Client: The target is a bacterial DUF4160 domain-containing protein.

Target sequence: MPKISEFFGIRIFMYWNDHNPPHFHAEYNDLKALISIQDGVVIEGMLPNRQLKLVLAWCEIHKSELMENWLIAEQHGEIHKIKPLQ

Starting nanobody: QVQLVESGGGMVQPGGSLRLSCAASGFALGLYAMSWVRRAPGKGPEWVSTIKGPRATTSYADSVKGRFTISRDNAKNTLYLQMNSLKPEDTALYYCATRGGPDVSRLQHWGQGTQVTVSS

In silico complex, binder last:
């Protein structure tokens, strides 16, 4: 389970061979959400409002890197870590 | 607490119209992909429509294209489905859900549903 970033108690993961649309997983405590990279919205699950806003801001900042990681993951390549939100 | 409450269903004749509402509480629906899903008697869930993102991008199942319109009012935290030219095959229990796209097997949160019955 490759963790690609972590900030403010939020852990970010991306999995190989996952289904469209391009997304990443965000976890906070026992809550989990799938975030569409291109659309910048939750497509499955939920996070508390404050943590969700932080994740969506981070997603927008790193959208290109997230899409690159997604393409690498489709080829079963080595997914890269992305700088945390600071 | 997260809650979705559907309303606006009823009985209508073929060719009629209905407008469904889904009041959301406990989360900001504009930050989520939101869908309408229906379950006809004796059948599994069928995806109807999705709205997502700040540009309010919409998509529809082929069976409802041109007849149904999904919309939302983020200030009222409410999702809508305008249903026109209704057919008997549209008879179903209609749910709103926090799920983006046609894969109904991954629904997370959904309301109690509102019944739509289309018959002569």
């Amino acid at each position: 389970m490759p963790k690609i970033s972590e900030f403010f108690g939020i852990r970010i993961f991306m999995y190989w061979n996952d289904h469209n649309p391009p997304h990443f997983h965000a976890e906070y405590n026992d809550l989990k959400a799938l975030i569409s990279i291109q659309d910048g919205v939750v497509i499955e699950g939920m996070l508390p409002n404050r943590q969700l806003k932080l994740v969506l801001a981070w997603c927008e900042i790193h959208k290109s890197e997230l899409m690159e990681n997604w393409l690498i993951a489709e080829q079963h390549g080595e997914i890269h870590k992305i700088k945390p939100l600071q | 607490q997260v809650q979705l409450v559907e309303s606006g269903g009823g009985m209508v004749q073929p060719g009629g119209s209905l407008r469904l509402s889904c009041a959301a509480s406990g989360f900001a629906l504009g930050l989520y992909a939101m869908s309408w899903v229906r379950r006809a008697p004796g059948k599994g869930p069928e995806w109807v429509s999705t709205i997502k993102g700040p540009r309010a991008t919409t998509s529809y199942a082929d069976s409802v294209k041109g007849r149904f319109t999904i919309s939302r009012d983020n200030a009222k935290n409410t999702l809508y489905l305008q249903m026109n030219s209704l057919k008997p095959e549209d008879t179903a229990l209609y749910y709103c859900a926090t799920r983006g796209g046609p894969d109904v097997s991954r629904l997370q949160h959904w309301g109690q549903g509102t019944q739509v019955t289309v018959s002569s």

Consultant: All the structures and binding outcomes here are computed predictions, not measurements.

Client: Numbering sequentially along each chain, is binding lost with the binder replacement A28I?

Consultant: No, it's predicted to improve, and this design becomes the running best. In the binder's CDR1, A28 has no steady contact with the target, whereas isoleucine rests against N49 in a target helix. The longer side chain probably reaches a surface that alanine cannot.

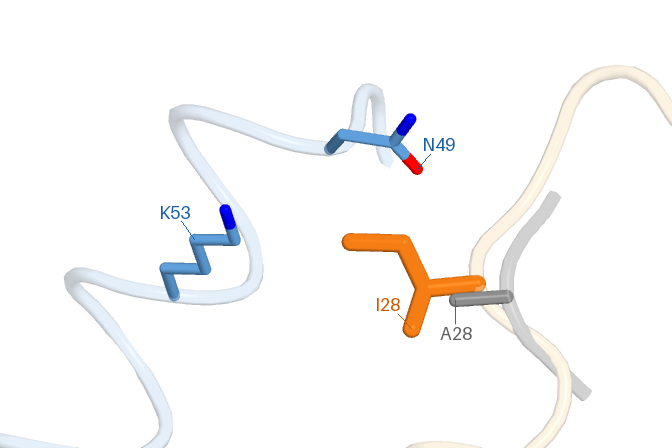
A28I near target N49 and K53, with the old side chain in gray, the new one in orange and target residues in blue. These views use one predicted model apiece and draw its polar contacts as dashes; the text counts only contacts that most of the models share.

Client: For the R99G variant, in which direction does binding change, if any?

Consultant: Upward: predicted binding improves, so G99 is carried forward. The CDR3 arginine lies against target E44, while glycine only grazes target I43. The binder's R106 also gains a contact with target H19, which suggests that removing the bulky side chain lets the loop settle more favorably.

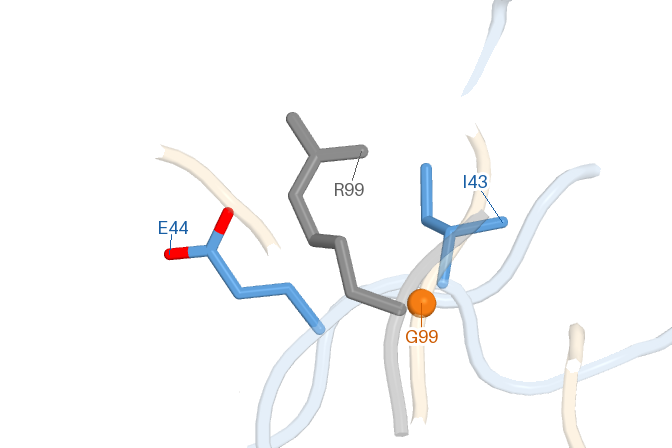
R99G beside target I43 and E44.

Client: Can you tell me how binding shifts, if at all, with G100N?

Consultant: It shifts upward in the prediction, giving a new running best. G100 in CDR3 hardly reaches target I43. Asparagine sits against that strand residue, and their backbones form a hydrogen bond, which plausibly secures the loop to the strand.

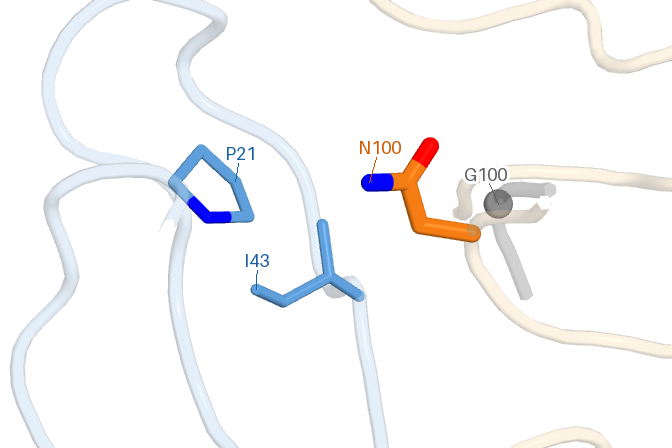
G100N with target P21 and I43.

Client: Is the effect of R106S on affinity positive, negative, or null?

Consultant: Negative, as modelled, so R106 stays. This CDR3 arginine forms a salt bridge with target E44, and both touches and hydrogen-bonds to target H19. Serine, short and uncharged, keeps only a faint contact with that glutamate.

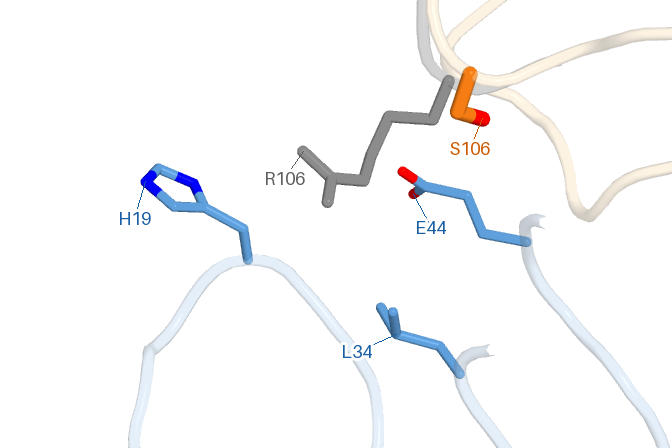
R106S with target H19, L34 and E44.

Client: Is binding lost with Y32L and R106Y together?

Consultant: Yes, predicted binding declines sharply, and neither is kept. In the running best, Y32 of CDR1 nestles against target V42, M46 and L52 and hydrogen-bonds to the backbone of target L47. Leucine lacks its ring and hydroxyl, while tyrosine at 106 lacks the charge to pair with target E44. The variant cannot be placed reliably, so its contacts are unknown, and this design alone cannot divide the blame.

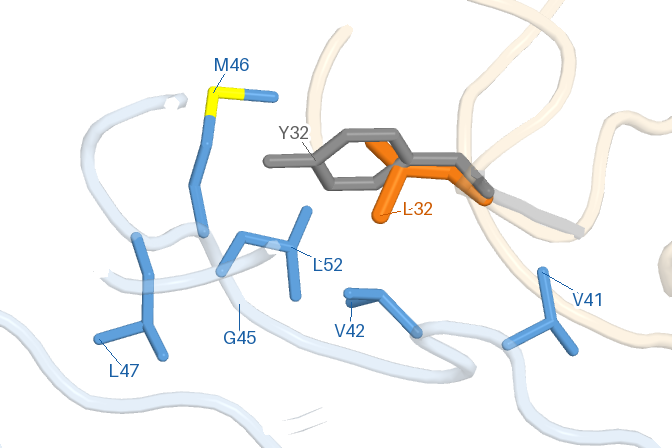
Y32L, laid onto the earlier design's pose, among target V42, M46, L47 and L52.

Client: Which way does binding move, if at all, with I28T plus A33V?

Consultant: Downward: computed binding deteriorates, and the running best stands. Threonine trades packing against target N49 for a hydrogen bond to it. Valine at 33, also in CDR1, keeps alanine's backbone bond to target V42 and its contact with target I43. Elsewhere, the binder's N100 stops packing against target I43, and R106 loses its hydrogen bond to target H19. Valine may crowd CDR3, but neither replacement is tested alone.

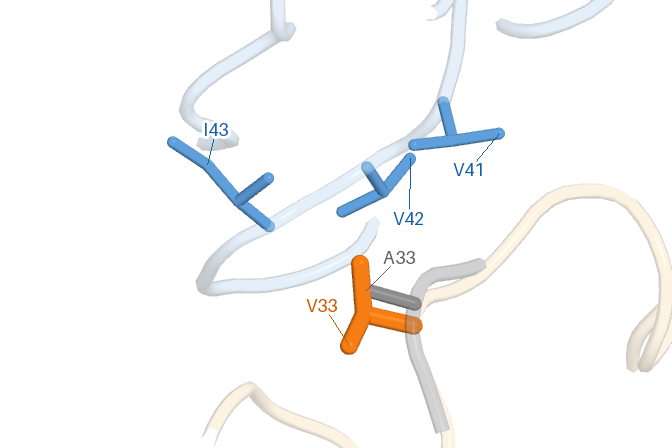
A33V beside target V41, V42 and I43.

Client: How does binding shift, if at all, with I28D and N100P?

Consultant: It's predicted to shift upward, and both join the running best. Aspartate touches target N49 and adds a hydrogen bond to it. Proline stays against target I43 but gives up the backbone bond; it has no amide hydrogen to donate, though its rigidity may steady the loop. The binder's L31 gains contact with target K53, while A33 loses its packing against target I43. The credit belongs to the pair.

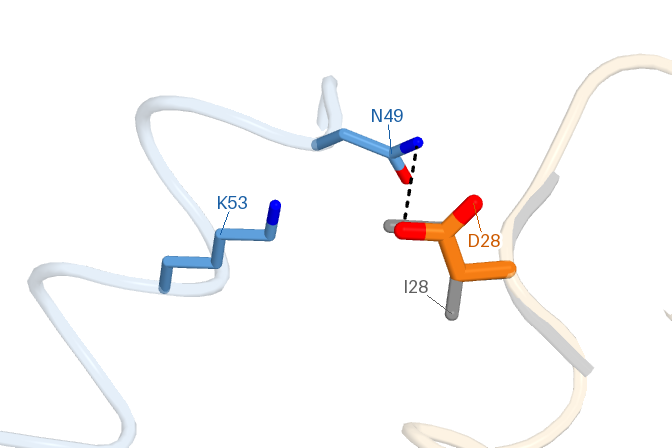
I28D near target N49 and K53.

Client: Is the effect of P102F positive, negative, or null?

Consultant: Negative for predicted affinity, so P102 remains. Neither residue makes a steady target contact from this CDR3 position, so the contacts don't explain the decline. Proline may help hold the loop's shape.

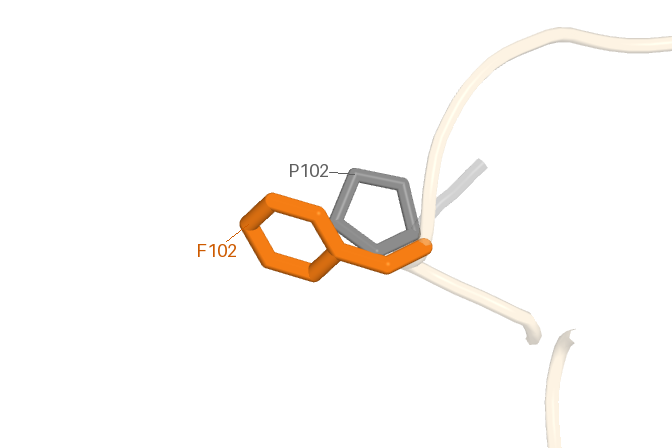
P102F, with no target residue close enough to be drawn.

Client: Is binding lost with P54I?

Consultant: No, it's predicted to be preserved, and the running best keeps P54. This CDR2 proline only brushes target D39, and isoleucine finds no lasting contact, so little seems to be at stake.

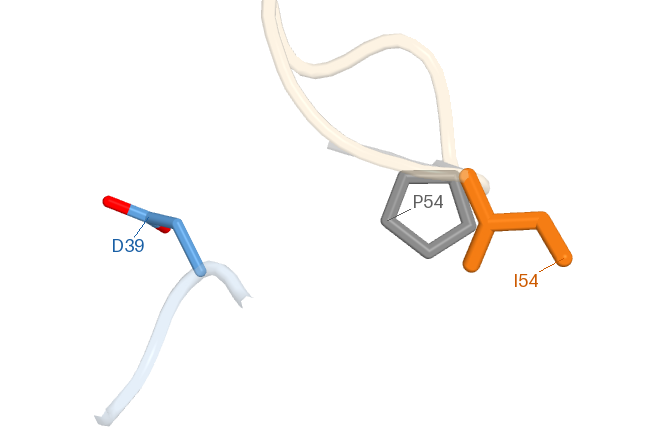
P54I near target D39.

Client: For D28L, what is the direction of any change in binding?

Consultant: There is essentially no predicted change, and D28 stays. Leucine still lies against target N49 but cannot make aspartate's hydrogen bond, and the binder's L31 loses contact with target K53. Either those interactions matter little, or leucine's packing compensates.

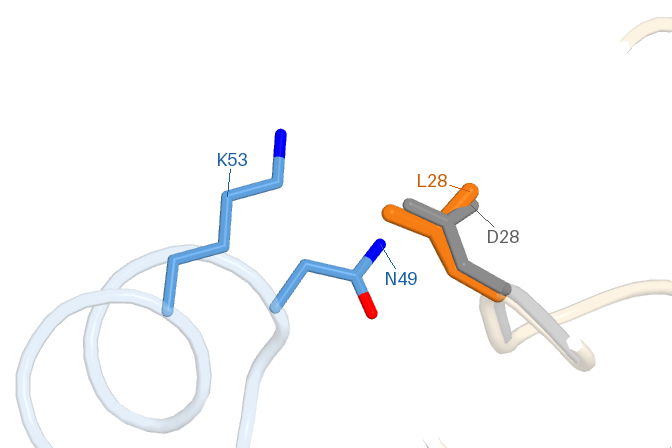
D28L with target N49 and K53.

Client: Can you tell me whether binding shifts with G53F?

Consultant: It shifts far downward in the prediction, so G53 is retained. Both residues make only glancing contact with target D39 and V41, which doesn't account for the drop. CDR2 may need glycine's backbone freedom here, or have no room for a ring.

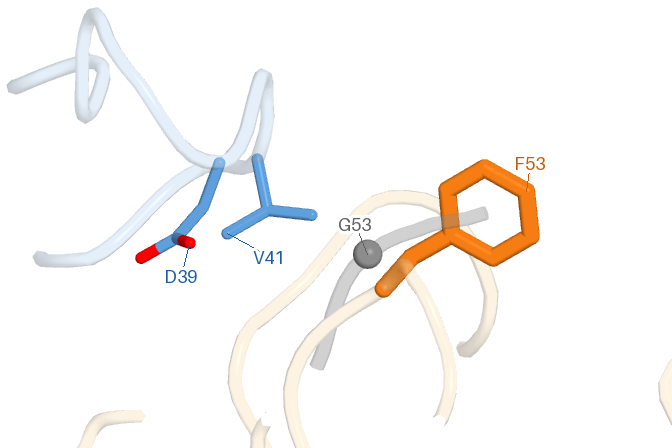
G53F beside target D39 and V41.

Client: Is the effect of P54K on affinity positive, negative, or null?

Consultant: Null, as computed, and the running best is unchanged. Lysine might in principle pair with target D39, which proline skims, but it makes no steady contact. Putting a charge near its opposite does not guarantee a salt bridge.

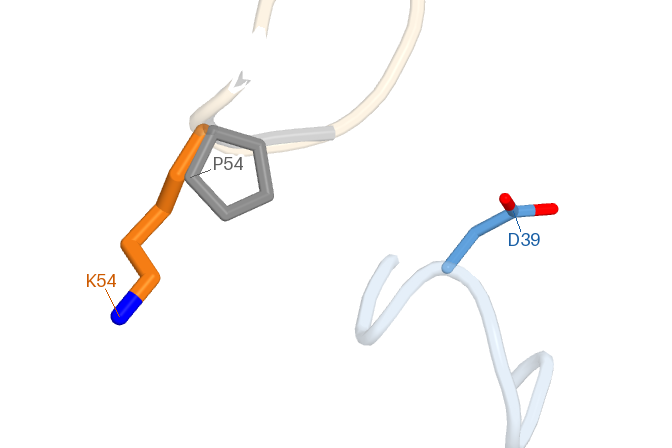
P54K near target D39.

Client: Is binding lost with L31I?

Consultant: Yes, modelled binding declines steeply, so L31 stays. This CDR1 leucine lies against L52, K53 and L56 of the target helix and makes a backbone hydrogen bond with target V42. Isoleucine keeps all but the target K53 contact, while the binder's Y32 loses its bond to the backbone of target L47. Since D28L sheds the same lysine contact harmlessly, the likelier cause is that branching close to the backbone disturbs the neighboring tyrosine.

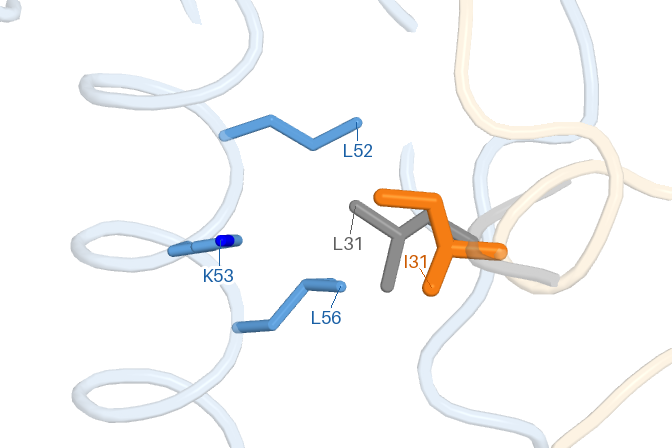
L31I with target L52, K53 and L56.

Client: For the R106N variant, which way does binding go, if either?

Consultant: Downward: expected binding deteriorates, and arginine is kept. Its salt bridge with target E44 and packing against target H19 give way to a marginal touch on the glutamate. Polarity alone apparently cannot stand in for reach and charge.

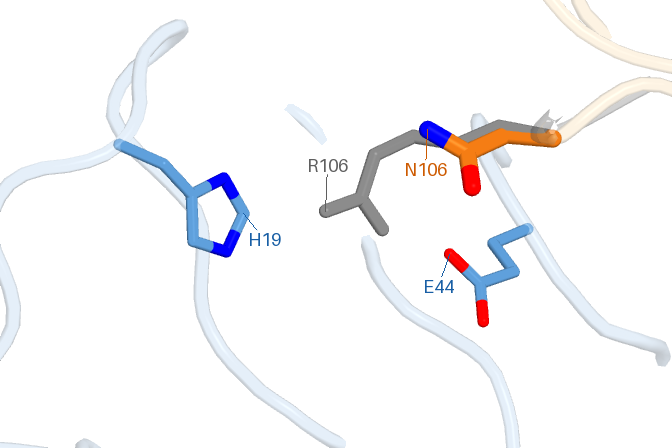
R106N beside target H19 and E44.

Client: How does binding shift, if at all, with D28S and Y32L?

Consultant: It's predicted to shift far downward, and neither is adopted. The replacements remove the aspartate that bonds to target N49 and the tyrosine seated against target V42, M46 and L52. No dependable arrangement emerges to show new contacts. Both designs containing Y32L fare this way, which casts suspicion on it without isolating it.

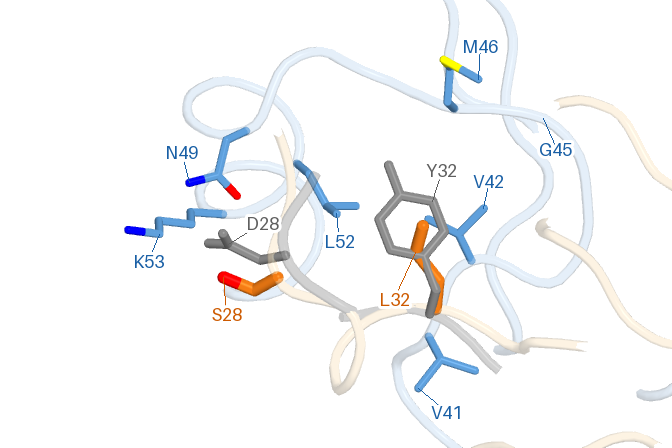
Y32L and D28S among target V42, M46, N49, L52 and K53.

Client: Is the effect of R106P positive, negative, or null?

Consultant: Strongly negative for predicted affinity, so the running best holds. The contacts with target H19 and E44 disappear, and proline makes no steady ones of its own. Its constrained backbone may also distort CDR3, which could explain a larger drop than with serine or asparagine.

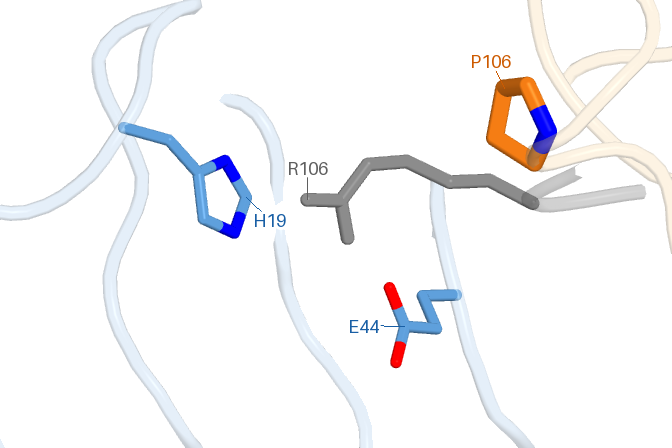
R106P with target H19 and E44.

Client: Is binding lost with R106T?

Consultant: Yes, computed binding declines, and R106 again stays. Threonine holds neither target H19 nor target E44. As with the other replacements here, losing the long, positive side chain is the probable cost.

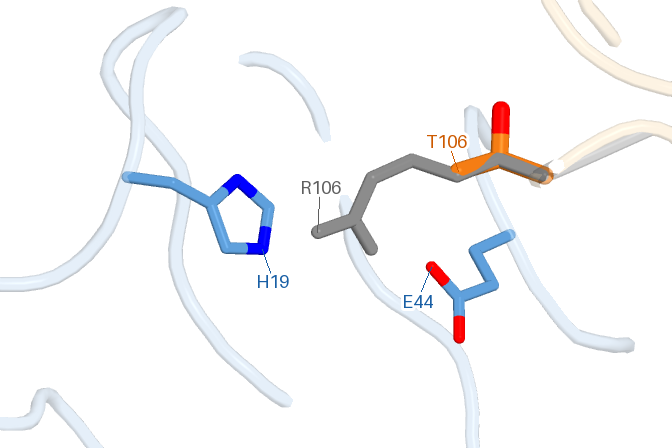
R106T near target H19 and E44.

Client: For Q108E, what is the direction of any change?

Consultant: Predicted binding moves in neither direction, and Q108 remains. At this CDR3 position, glutamine and glutamate both hydrogen-bond to the backbone of target G45, and the added charge appears to be tolerated.

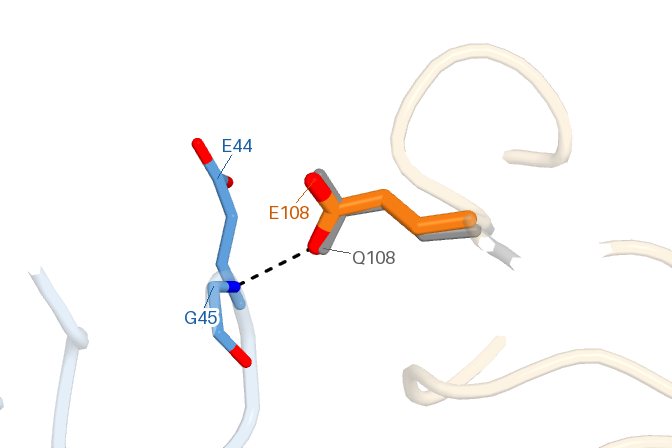
Q108E beside target E44 and G45.

Client: Can you tell me how binding shifts, if at all, with Y32R?

Consultant: It shifts sharply downward in the prediction, so Y32 is kept. With arginine, the binder has no reliable placement on the target. A flexible, charged side chain is presumably a poor substitute for a ring that fits against the hydrophobic target residues V42, M46 and L52, alongside the bond to target L47. This time the loss traces to position 32 alone.

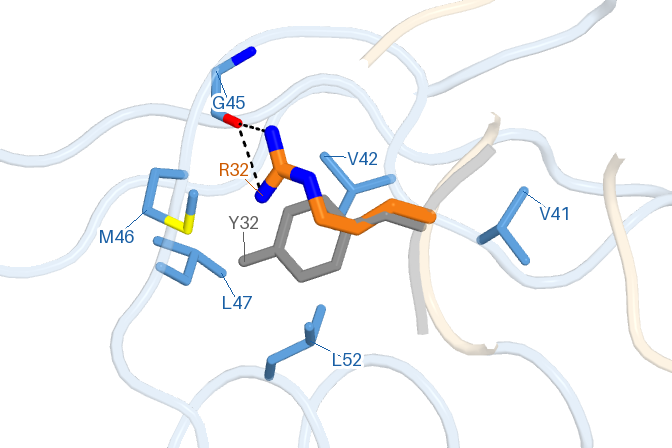
Y32R among target V42, M46, L47 and L52.

Client: Which design is best overall?

Consultant: The one formed by adding I28D and N100P. Relative to the start it carries A28D, R99G and G100P. It is predicted to bind far better, and its interface is modelled with confidence.

Final sequence: QVQLVESGGGMVQPGGSLRLSCAASGFDLGLYAMSWVRRAPGKGPEWVSTIKGPRATTSYADSVKGRFTISRDNAKNTLYLQMNSLKPEDTALYYCATGPGPDVSRLQHWGQGTQVTVSS

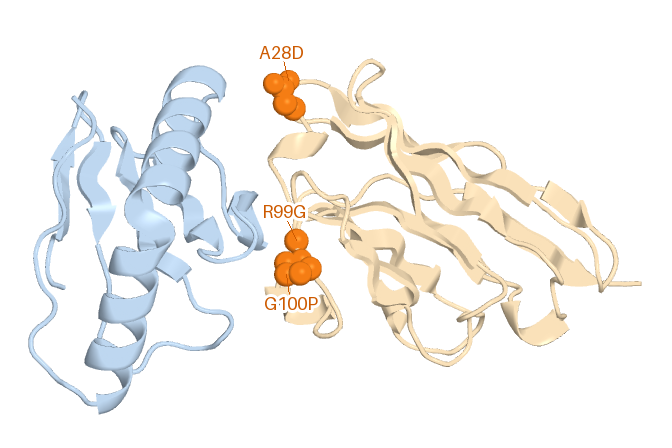
The whole final complex, with the target in pale blue, the binder in pale orange and the side chains that differ from the start as orange spheres.

Client: What does this target want from a binder?

Consultant: The predictions favor a hydrophobic CDR1 anchor: leucine at 31 against the target helix, and tyrosine at 32 against target V42, M46 and L52, hydrogen-bonded to the backbone of target L47. The backbones of binder positions 31 and 33 pair with target V42. Position 28 does well with a side chain that reaches target N49, with aspartate and leucine about equal.

In CDR3, they favor arginine at 106 for target E44 and H19, glycine over arginine at 99, and a residue at 100 that rests against target I43, as proline does. The binder's K52 forms a salt bridge with target D39, and its V2, F27 and H109 gather around target M46, though no replacement tests those four. Binder positions 54 and 108 tolerate the replacements tried.

They disfavor replacing the binder's Y32 or R106, putting isoleucine at 31, or putting phenylalanine at 53 or 102. Even a conservative swap, or a change at a position with almost no target contact, can be costly to predicted binding.